The binder covers a patch on a DUF1659 domain-containing protein from Clostridium where a largely hydrophobic stretch of helix, and the loop that follows it, lie beside a β-strand. The binder is a nanobody (VHH) of 124 residues, numbered sequentially along the chain rather than by an antibody scheme. All structures and binding effects described here are computed predictions, not experimental observations.

Target sequence: MEITTLTKKSLVLKYEVYNPEEDKNIPTSQKFSNIKTNASDEALKNVGEKLAVLINSTGVFIKKEENYIFD

Starting nanobody: QVQLVESGGGLVQAGGSLTLSCVASGRTSSIYSMGWFRQAPGKEREFVAAINWISGSTNYADSVKGRFTISRDDAKNTVYLQMNSLKPEETAVYYCAAIARISEDDPDDGALYWGQGTQVTVSS

The two are predicted to dock like this:
């Protein structure tokens, strides 16, 4: 018996971008909310890895975010 | 919305060369990275090359470094993949990919877009 309903899945990639004007790495976050709610964790990780190589940044940290509502 | 259309695939002998093109249309000003992946039958889609749309910085899979070159033409919203010294194991469907913002209301929200793919066949 489910008392919650999943309404949205998102990937969030956390990484750093070098800012030459400030001569330091700036924490950056990129959200990807165009994700099917029935995607498996394996599929999400695979998509996240493809996103990471396209971003071409170091230290990419991949998070899953899920939003629920009570029934 | 971003649409990607690949072209330039075909049959080529081992050791030969081929140039792939990918034309982006739609909200192309929202693109900040483009690249190429490939998928051989029975295998997972694998990374080939990427180019940052702003800086022009490039990234390549180790298996293609020195043989493949990714480049762009900003005026045509087009990315190219020059493939030299092709090997039979590089037979695959080649997919164009792009990362772009999906909304002006949430500039931190992006999406990954794919083309339909173009077949490259390298005969021995």
């Amino acid at each position: 018996m489910e008392i919650t309903t999943l309404t949205k899945k998102s990937l969030v990639l956390k990484y750093e971008v070098y800012n030459p004007e400030e001569d330091k790495n700036i924490p950056t976050s990129q959200k990807f909310s165009n994700i099917k709610t029935n995607a498996s964790d394996e599929a999400l990780k695979n998509v996240g890895e493809k996103l990471a190589v396209l971003i071409n940044s170091t230290g990419v940290f991949i998070k899953k975010e899920e939003n629920y509502i009570f029934d | 919305q971003v649409q990607l259309v690949e072209s330039g695939g075909g049959l080529v002998q081992a050791g030969g060369s081929l140039t792939l093109s990918c034309v982006a249309s739609g909200r192309t000003s929202s693109i900040y990275s483009m690249g190429w992946f490939r998928q051989a039958p029975g295998k997972e889609r694998e990374f080939v090359a990427a180019i940052n749309w702003i800086s022009g910085s490039t990234n390549y899979a180790d298996s293609v470094k020195g043989r493949f070159t990714i480049s762009r033409d900003d005026a045509k919203n087009t990315v190219y993949l020059q493939m030299n010294s092709l090997k039979p194991e590089e037979t695959a469907v080649y997919y164009c990919a792009a990362i772009a913002r999906i909304s002006e209301d949430d500039p931190d929200d992006g999406a990954l877009y794919w083309g339909q793919g173009t077949q490259v066949t390298v005969s021995s």

In the starting model, the binder's framework residues Phe37, Phe47 and Trp114 cover the target helix at Lys50, Val53 and Leu54. CDR3 follows the target strand from Gln30 to Phe32 and also reaches Leu51 and Leu54. CDR1 meets the target's Gln30 and Leu54, while CDR2 meets Leu54 and Asn56. Each round edits the reference, meaning the best design so far, and is compared with it.

Round 1 changes serine 55 to glycine in CDR2, giving a better predicted binder that becomes the reference. Neither residue makes a lasting contact with the target, but the binder's Asn52 gains a hydrogen bond to the backbone of target Ile55. Glycine allows backbone angles that serine disfavors, so the effect may come indirectly from the shape of the loop.

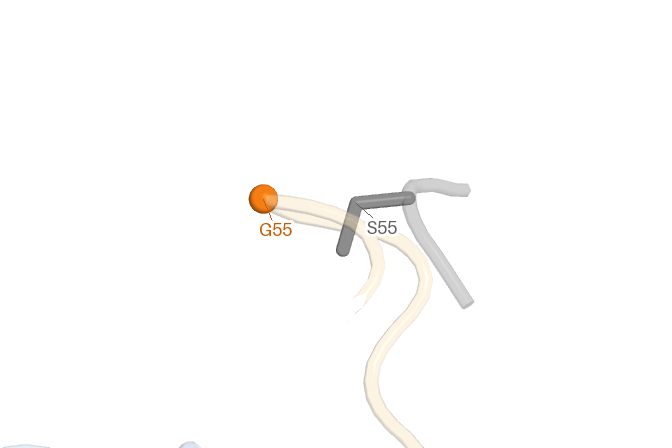
Serine 55 to glycine, with the old binder overlaid on the new pose, the old side chain gray and the new residue orange; target residues, blue in close-ups, are too distant to appear. The close-ups each come from a single predicted structure, whose polar contacts are dashed; the text goes by what most predictions agree on, which may be fewer bonds.

Round 2 changes asparagine 52 to phenylalanine in CDR2. The result is a poorer predicted binder and is set aside. The ring trades the hydrogen bond to target Ile55 for contact with Leu54, Ile55 and Asn56, and the binder's Asp106 gains a salt bridge to target Lys31. However, the binder's Ala50 loses target Leu54, and its Asn59 loses both Asn56 and a hydrogen bond to the Val53 backbone. In this setting the losses apparently outweigh the gains.

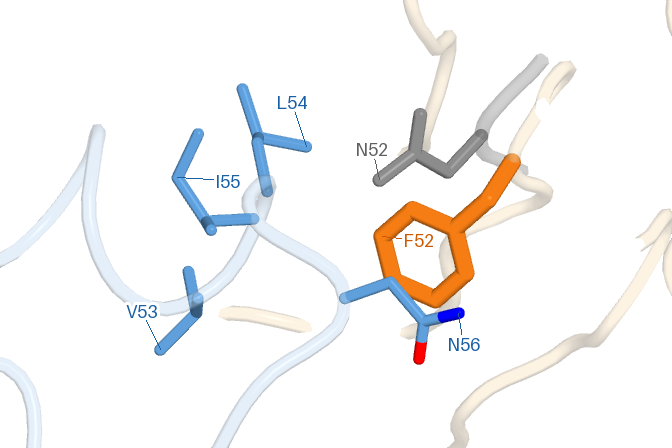
Asparagine 52 to phenylalanine, with target Val53, Leu54, Ile55 and Asn56.

In round 3, glycine 110 to histidine in CDR3 yields a better predicted binder, and the edit is kept. The main-chain hydrogen bond with target Lys31 persists, and the new ring lies against Gln30 and Phe32, covering strand surface that glycine cannot reach. That added cover is a likely source of the gain. The binder's Asp108 also acquires a hydrogen bond to target Ser29, while Tyr32 loses its bond to target Gln30 and Asp109 no longer rests against target Ser33.

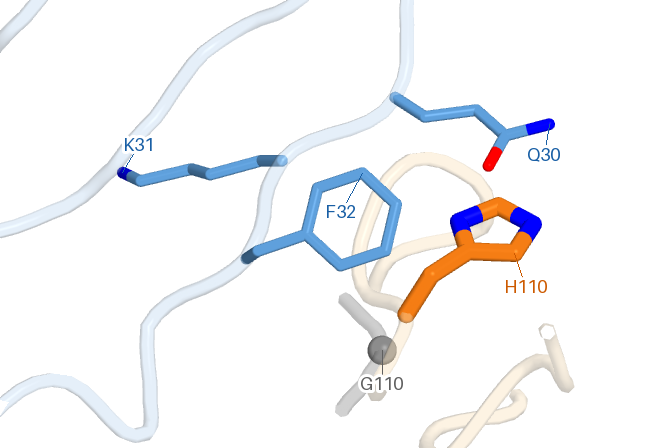
Glycine 110 to histidine, with target Gln30, Lys31 and Phe32.

Round 4 takes histidine 110 to phenylalanine and leaves predicted binding essentially unchanged, so histidine stays. Phenylalanine meets the same target residues, Gln30 and Phe32, and keeps the main-chain bond with Lys31. This suggests that the flat ring matters more than histidine's nitrogen atoms.

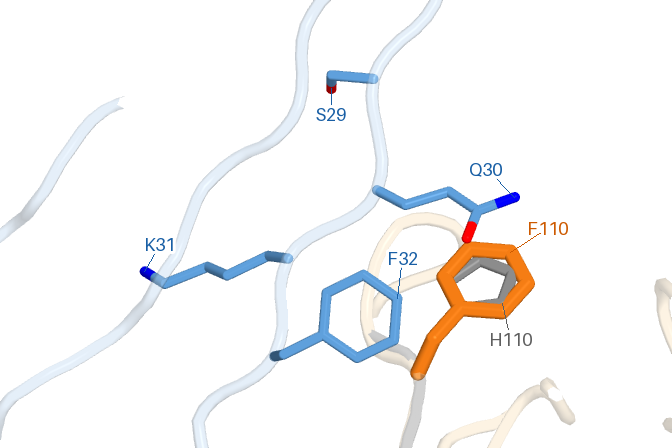
Histidine 110 to phenylalanine, with target Ser29, Gln30, Lys31 and Phe32.

Round 5, alanine 50 to aspartate in CDR2, produces a poorer predicted binder and is not kept. Both side chains touch target Leu54, but aspartate puts a charge against a hydrophobic residue, which probably costs it favorable contact with water. The binder's Thr58 and Asn59 also lose hydrogen bonds to target Asn56 and Val53, respectively.

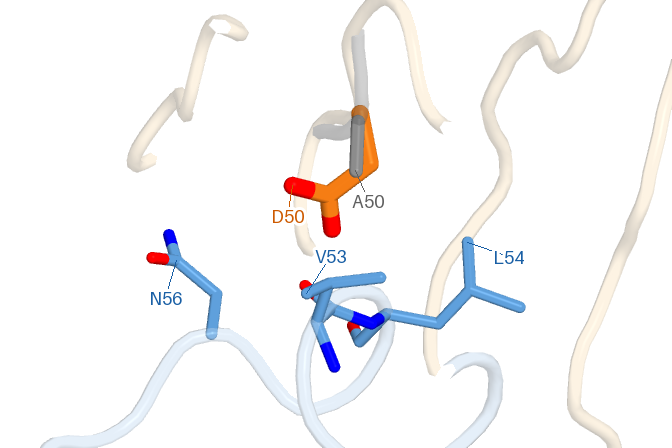
Alanine 50 to aspartate, with target Val53, Leu54 and Asn56.

Round 6 changes alanine 111 to tyrosine in CDR3, and this poorer predicted binder is discarded. Alanine only grazes target Phe32, whereas tyrosine reaches target Asn34. The hydrogen bond from the binder's Asp108 to target Ser29 disappears, so the bulky ring may shift the loop along the strand.

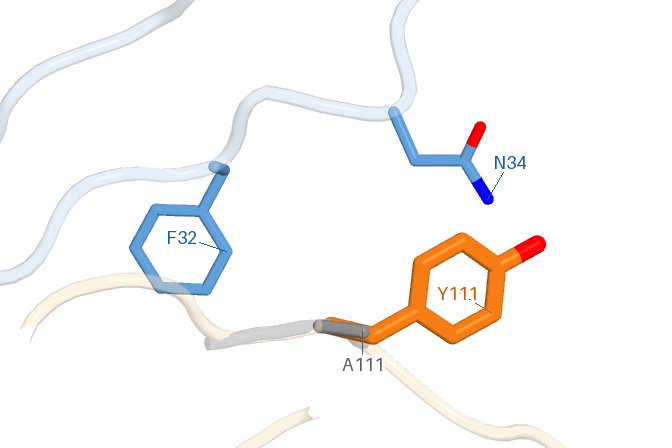
Alanine 111 to tyrosine, with target Phe32 and Asn34.

In round 7, histidine 110 to leucine makes a far poorer predicted binder, and the reference stands. Leucine retains the contacts with target Gln30, Lys31 and Phe32, but the binder's Asn52 and Asp108 lose their hydrogen bonds to target Ile55 and Ser29. Since phenylalanine is tolerated, hydrophobicity alone seems insufficient, and a branched side chain may fit less well than a flat one.

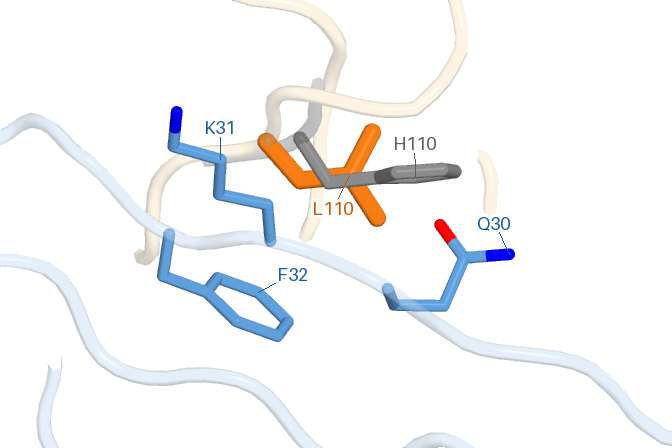
Histidine 110 to leucine, with target Gln30, Lys31 and Phe32.

Round 8 changes tyrosine 32 to leucine in CDR1. This is a poorer predicted binder, so tyrosine is retained. In the reference, the tyrosine rests against target Ile55. Leucine gives up that contact and merely brushes target Gln30, perhaps because it lacks the ring's reach.

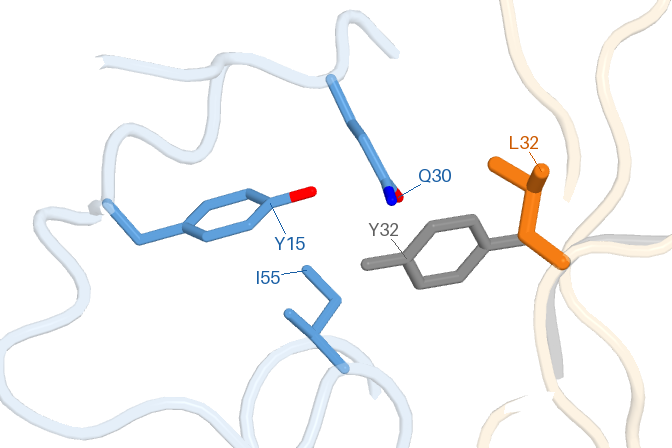
Tyrosine 32 to leucine, with target Tyr15, Gln30 and Ile55.

With tyrosine 32 to methionine, round 9 gives a poorer predicted binder that is also dropped. Methionine is longer than leucine, yet it makes no persistent contact with the target. A flexible chain appears unable to replace a rigid ring against target Ile55.

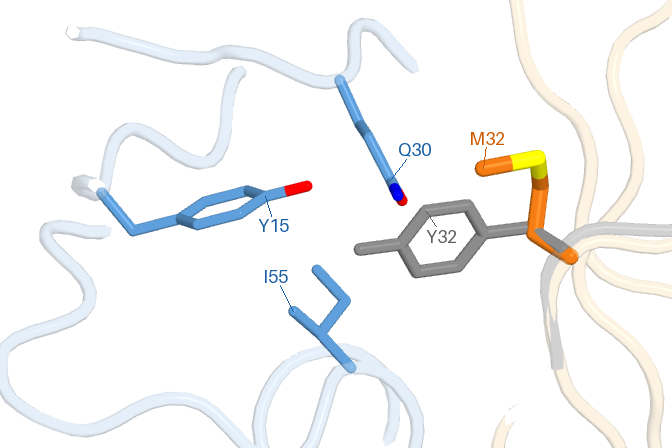
Tyrosine 32 to methionine, with target Tyr15, Gln30 and Ile55.

Round 10 changes histidine 110 to alanine, for a poorer predicted binder that does not replace the reference. Alanine still touches target Gln30 and Phe32 and keeps the main-chain bond with Lys31, but a methyl group presumably covers much less than a ring. The binder's Asp108 swaps its bond to target Ser29 for a backbone bond to Gln30, and Asn52 loses its bond to target Ile55.

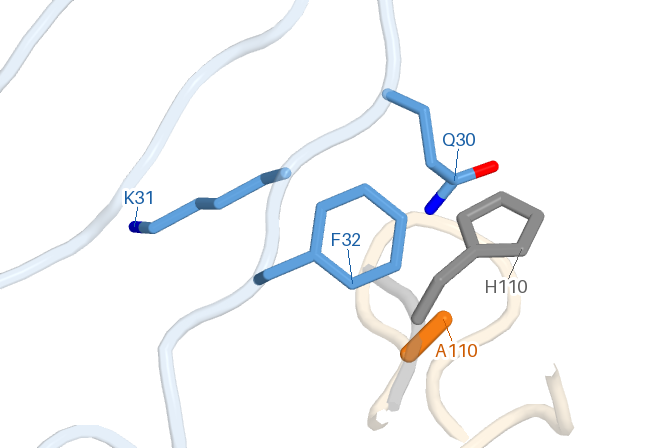
Histidine 110 to alanine, with target Gln30, Lys31 and Phe32.

In round 11, asparagine 52 to glycine gives a predicted binder on a par with the reference, which is kept. The hydrogen bond to the backbone of target Ile55 vanishes and nothing replaces it. That bond therefore seems to contribute little, and it may not be the reason for the gain in round 1.

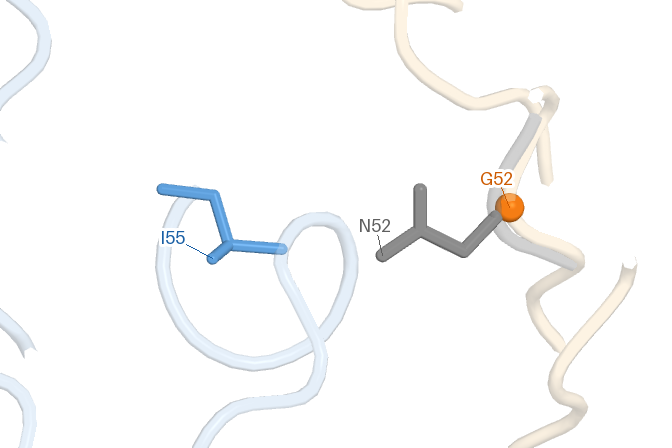
Asparagine 52 to glycine, with target Ile55.

Round 12 takes histidine 110 to glutamate. The design is a far poorer predicted binder and is rejected. Glutamate keeps the contacts with target Gln30, Lys31 and Phe32 and adds a hydrogen bond to Gln30, while the binder's Asp108 loses target Ser29. The new bond probably cannot repay the loss of the ring and the placing of a charge beside Phe32, in an already acidic binder loop.

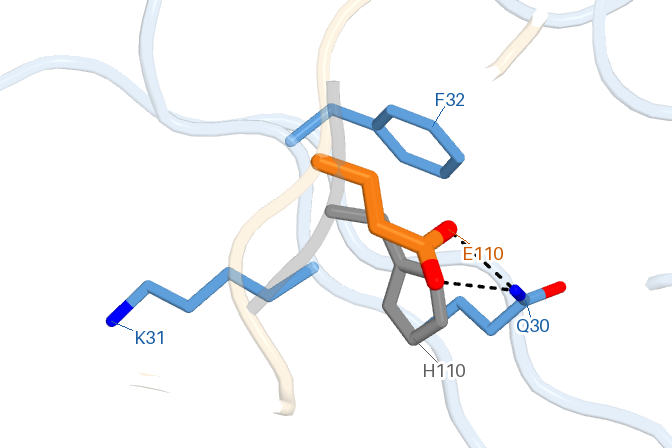
Histidine 110 to glutamate, with target Gln30, Lys31 and Phe32.

Round 13, serine 33 to glutamine in CDR1, results in a far poorer predicted binder, so serine remains. The binder's serine hydrogen-bonds to the backbone of target Leu54. Glutamine instead bonds to target Gln30 and presses against Leu54 and Ile55. Although it touches more of the target, it may be too long for a site suited to a short hydroxyl-bearing side chain.

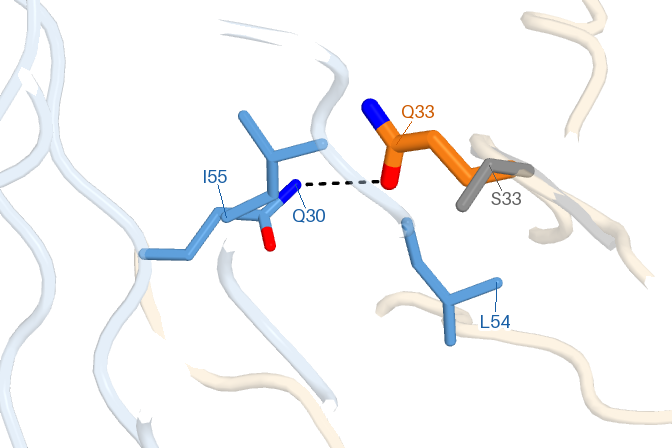
Serine 33 to glutamine, with target Gln30, Leu54 and Ile55.

Round 14 changes isoleucine 99 to serine in CDR3, giving a poorer predicted binder that is not carried forward. Isoleucine bridges the target's strand and helix through Phe32, Leu51 and Leu54, whereas serine offers only a hydrogen bond to Gln30. The binder's Phe37 also loses target Leu54. New contacts from the binder's Tyr32 to target Tyr15 and from Asp108 to target Ser29 apparently fail to make up for the vacated hydrophobic cluster.

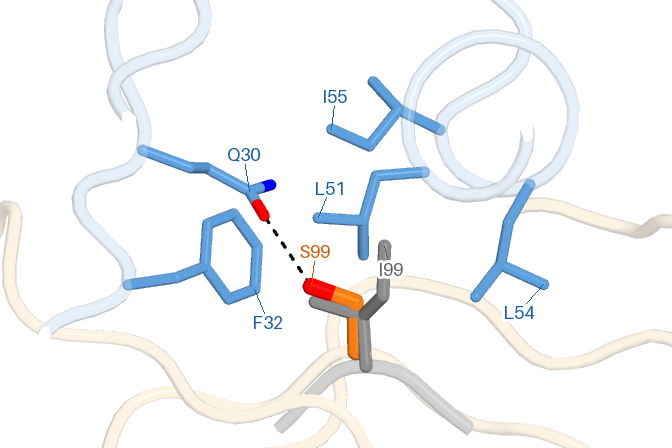
Isoleucine 99 to serine, with target Gln30, Phe32, Leu51, Leu54 and Ile55.

Round 15 repeats asparagine 52 to phenylalanine, now with His110 present. It gives a better predicted binder and becomes the reference. As in round 2, the ring covers target Leu54, Ile55 and Asn56, while the binder's Ala50 loses Leu54 and Asn59 loses its bond to Val53. This time Thr58 loses its bond to target Asn56, and the binder's Tyr32 gains one to that residue's backbone. The two backgrounds differ only at position 110, so histidine may seat the binder in a way that suits the new ring, though the contacts do not fully explain the reversal.

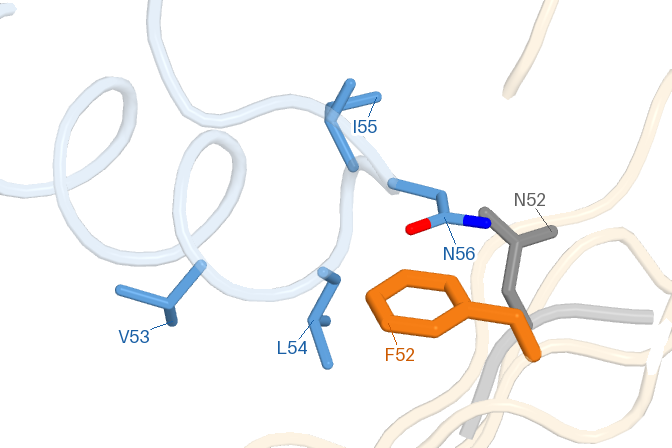
Asparagine 52 to phenylalanine, with target Val53, Leu54, Ile55 and Asn56.

In round 16, methionine 34 to alanine in CDR1 makes no appreciable difference to predicted binding, and methionine is retained. Both residues have only glancing contact with target Leu54, consistent with a minor role at the interface.

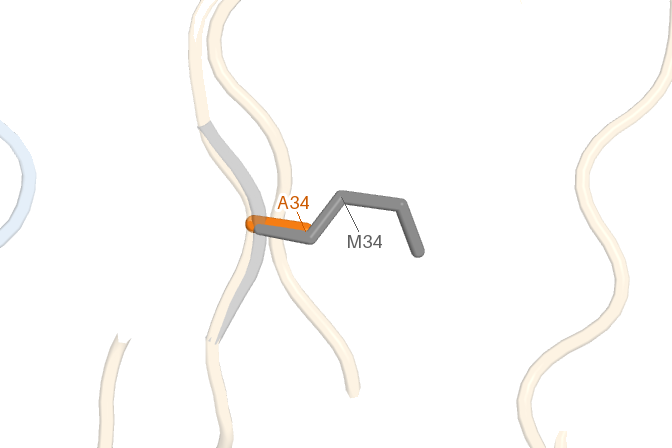
Methionine 34 to alanine, with no target residue near enough to be drawn.

Round 17 changes tyrosine 32 to arginine. A far poorer predicted binder results, and the reference is unchanged. Tyrosine both leans on target Ile55 and hydrogen-bonds to the Asn56 backbone, while arginine holds no stable contact. The binder's Asp109 gains a hydrogen bond to target Ser33, but a flexible, charged chain seems a weak substitute for the ring.

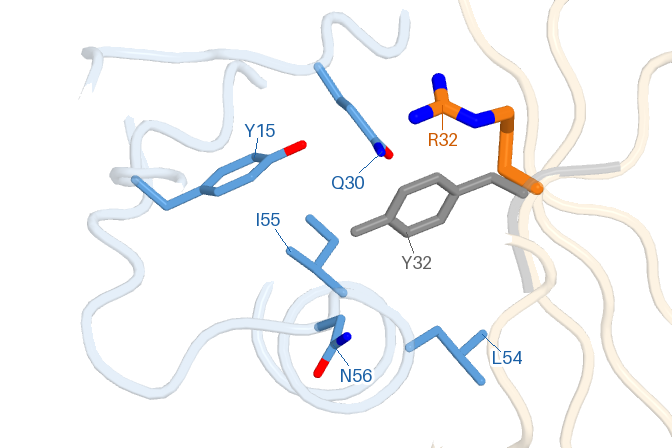
Tyrosine 32 to arginine, with target Tyr15, Gln30, Leu54, Ile55 and Asn56.

The best design overall comes from round 15 and carries serine 55 to glycine, glycine 110 to histidine and asparagine 52 to phenylalanine. It is a far better predicted binder than the starting nanobody, and its interface is modelled with confidence.

Final nanobody: QVQLVESGGGLVQAGGSLTLSCVASGRTSSIYSMGWFRQAPGKEREFVAAIFWIGGSTNYADSVKGRFTISRDDAKNTVYLQMNSLKPEETAVYYCAAIARISEDDPDDHALYWGQGTQVTVSS

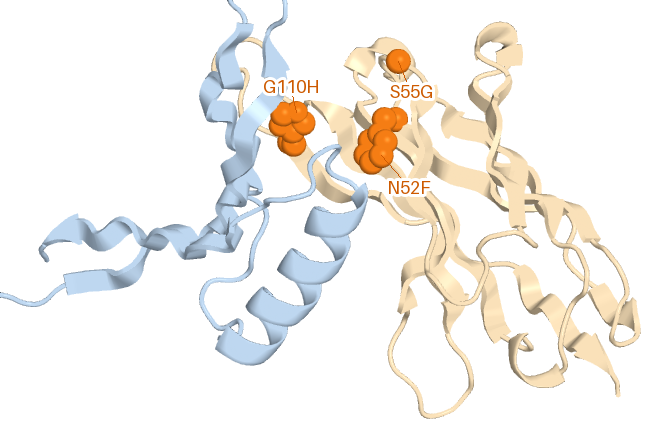
The final complex, with the target pale blue, the binder pale orange and side chains that differ from the start as orange spheres.

The predictions favor hydrophobic cover of the target helix, with binder Ile99 filling the cluster of Phe32, Leu51 and Leu54. The binder's Phe37, Phe47, Leu112 and Trp114 complete that cover, although they are untested by edits. Along the target strand, the models favor main-chain pairing of binder positions 108 and 110 with Lys31, and a flat ring at 110, histidine or phenylalanine, over Gln30 and Phe32. Around target Leu54 to Asn56, they favor tyrosine at binder position 32, serine at 33, glycine at 55 and, once His110 is present, phenylalanine at 52.

The predictions disfavor negative charge at binder positions 50 and 110, non-aromatic side chains at 32 and 110, added bulk at 33 and 111, and a small polar residue at 99. Throughout, a new hydrogen bond to target Gln30 does not make up for displacing a well-fitted side chain.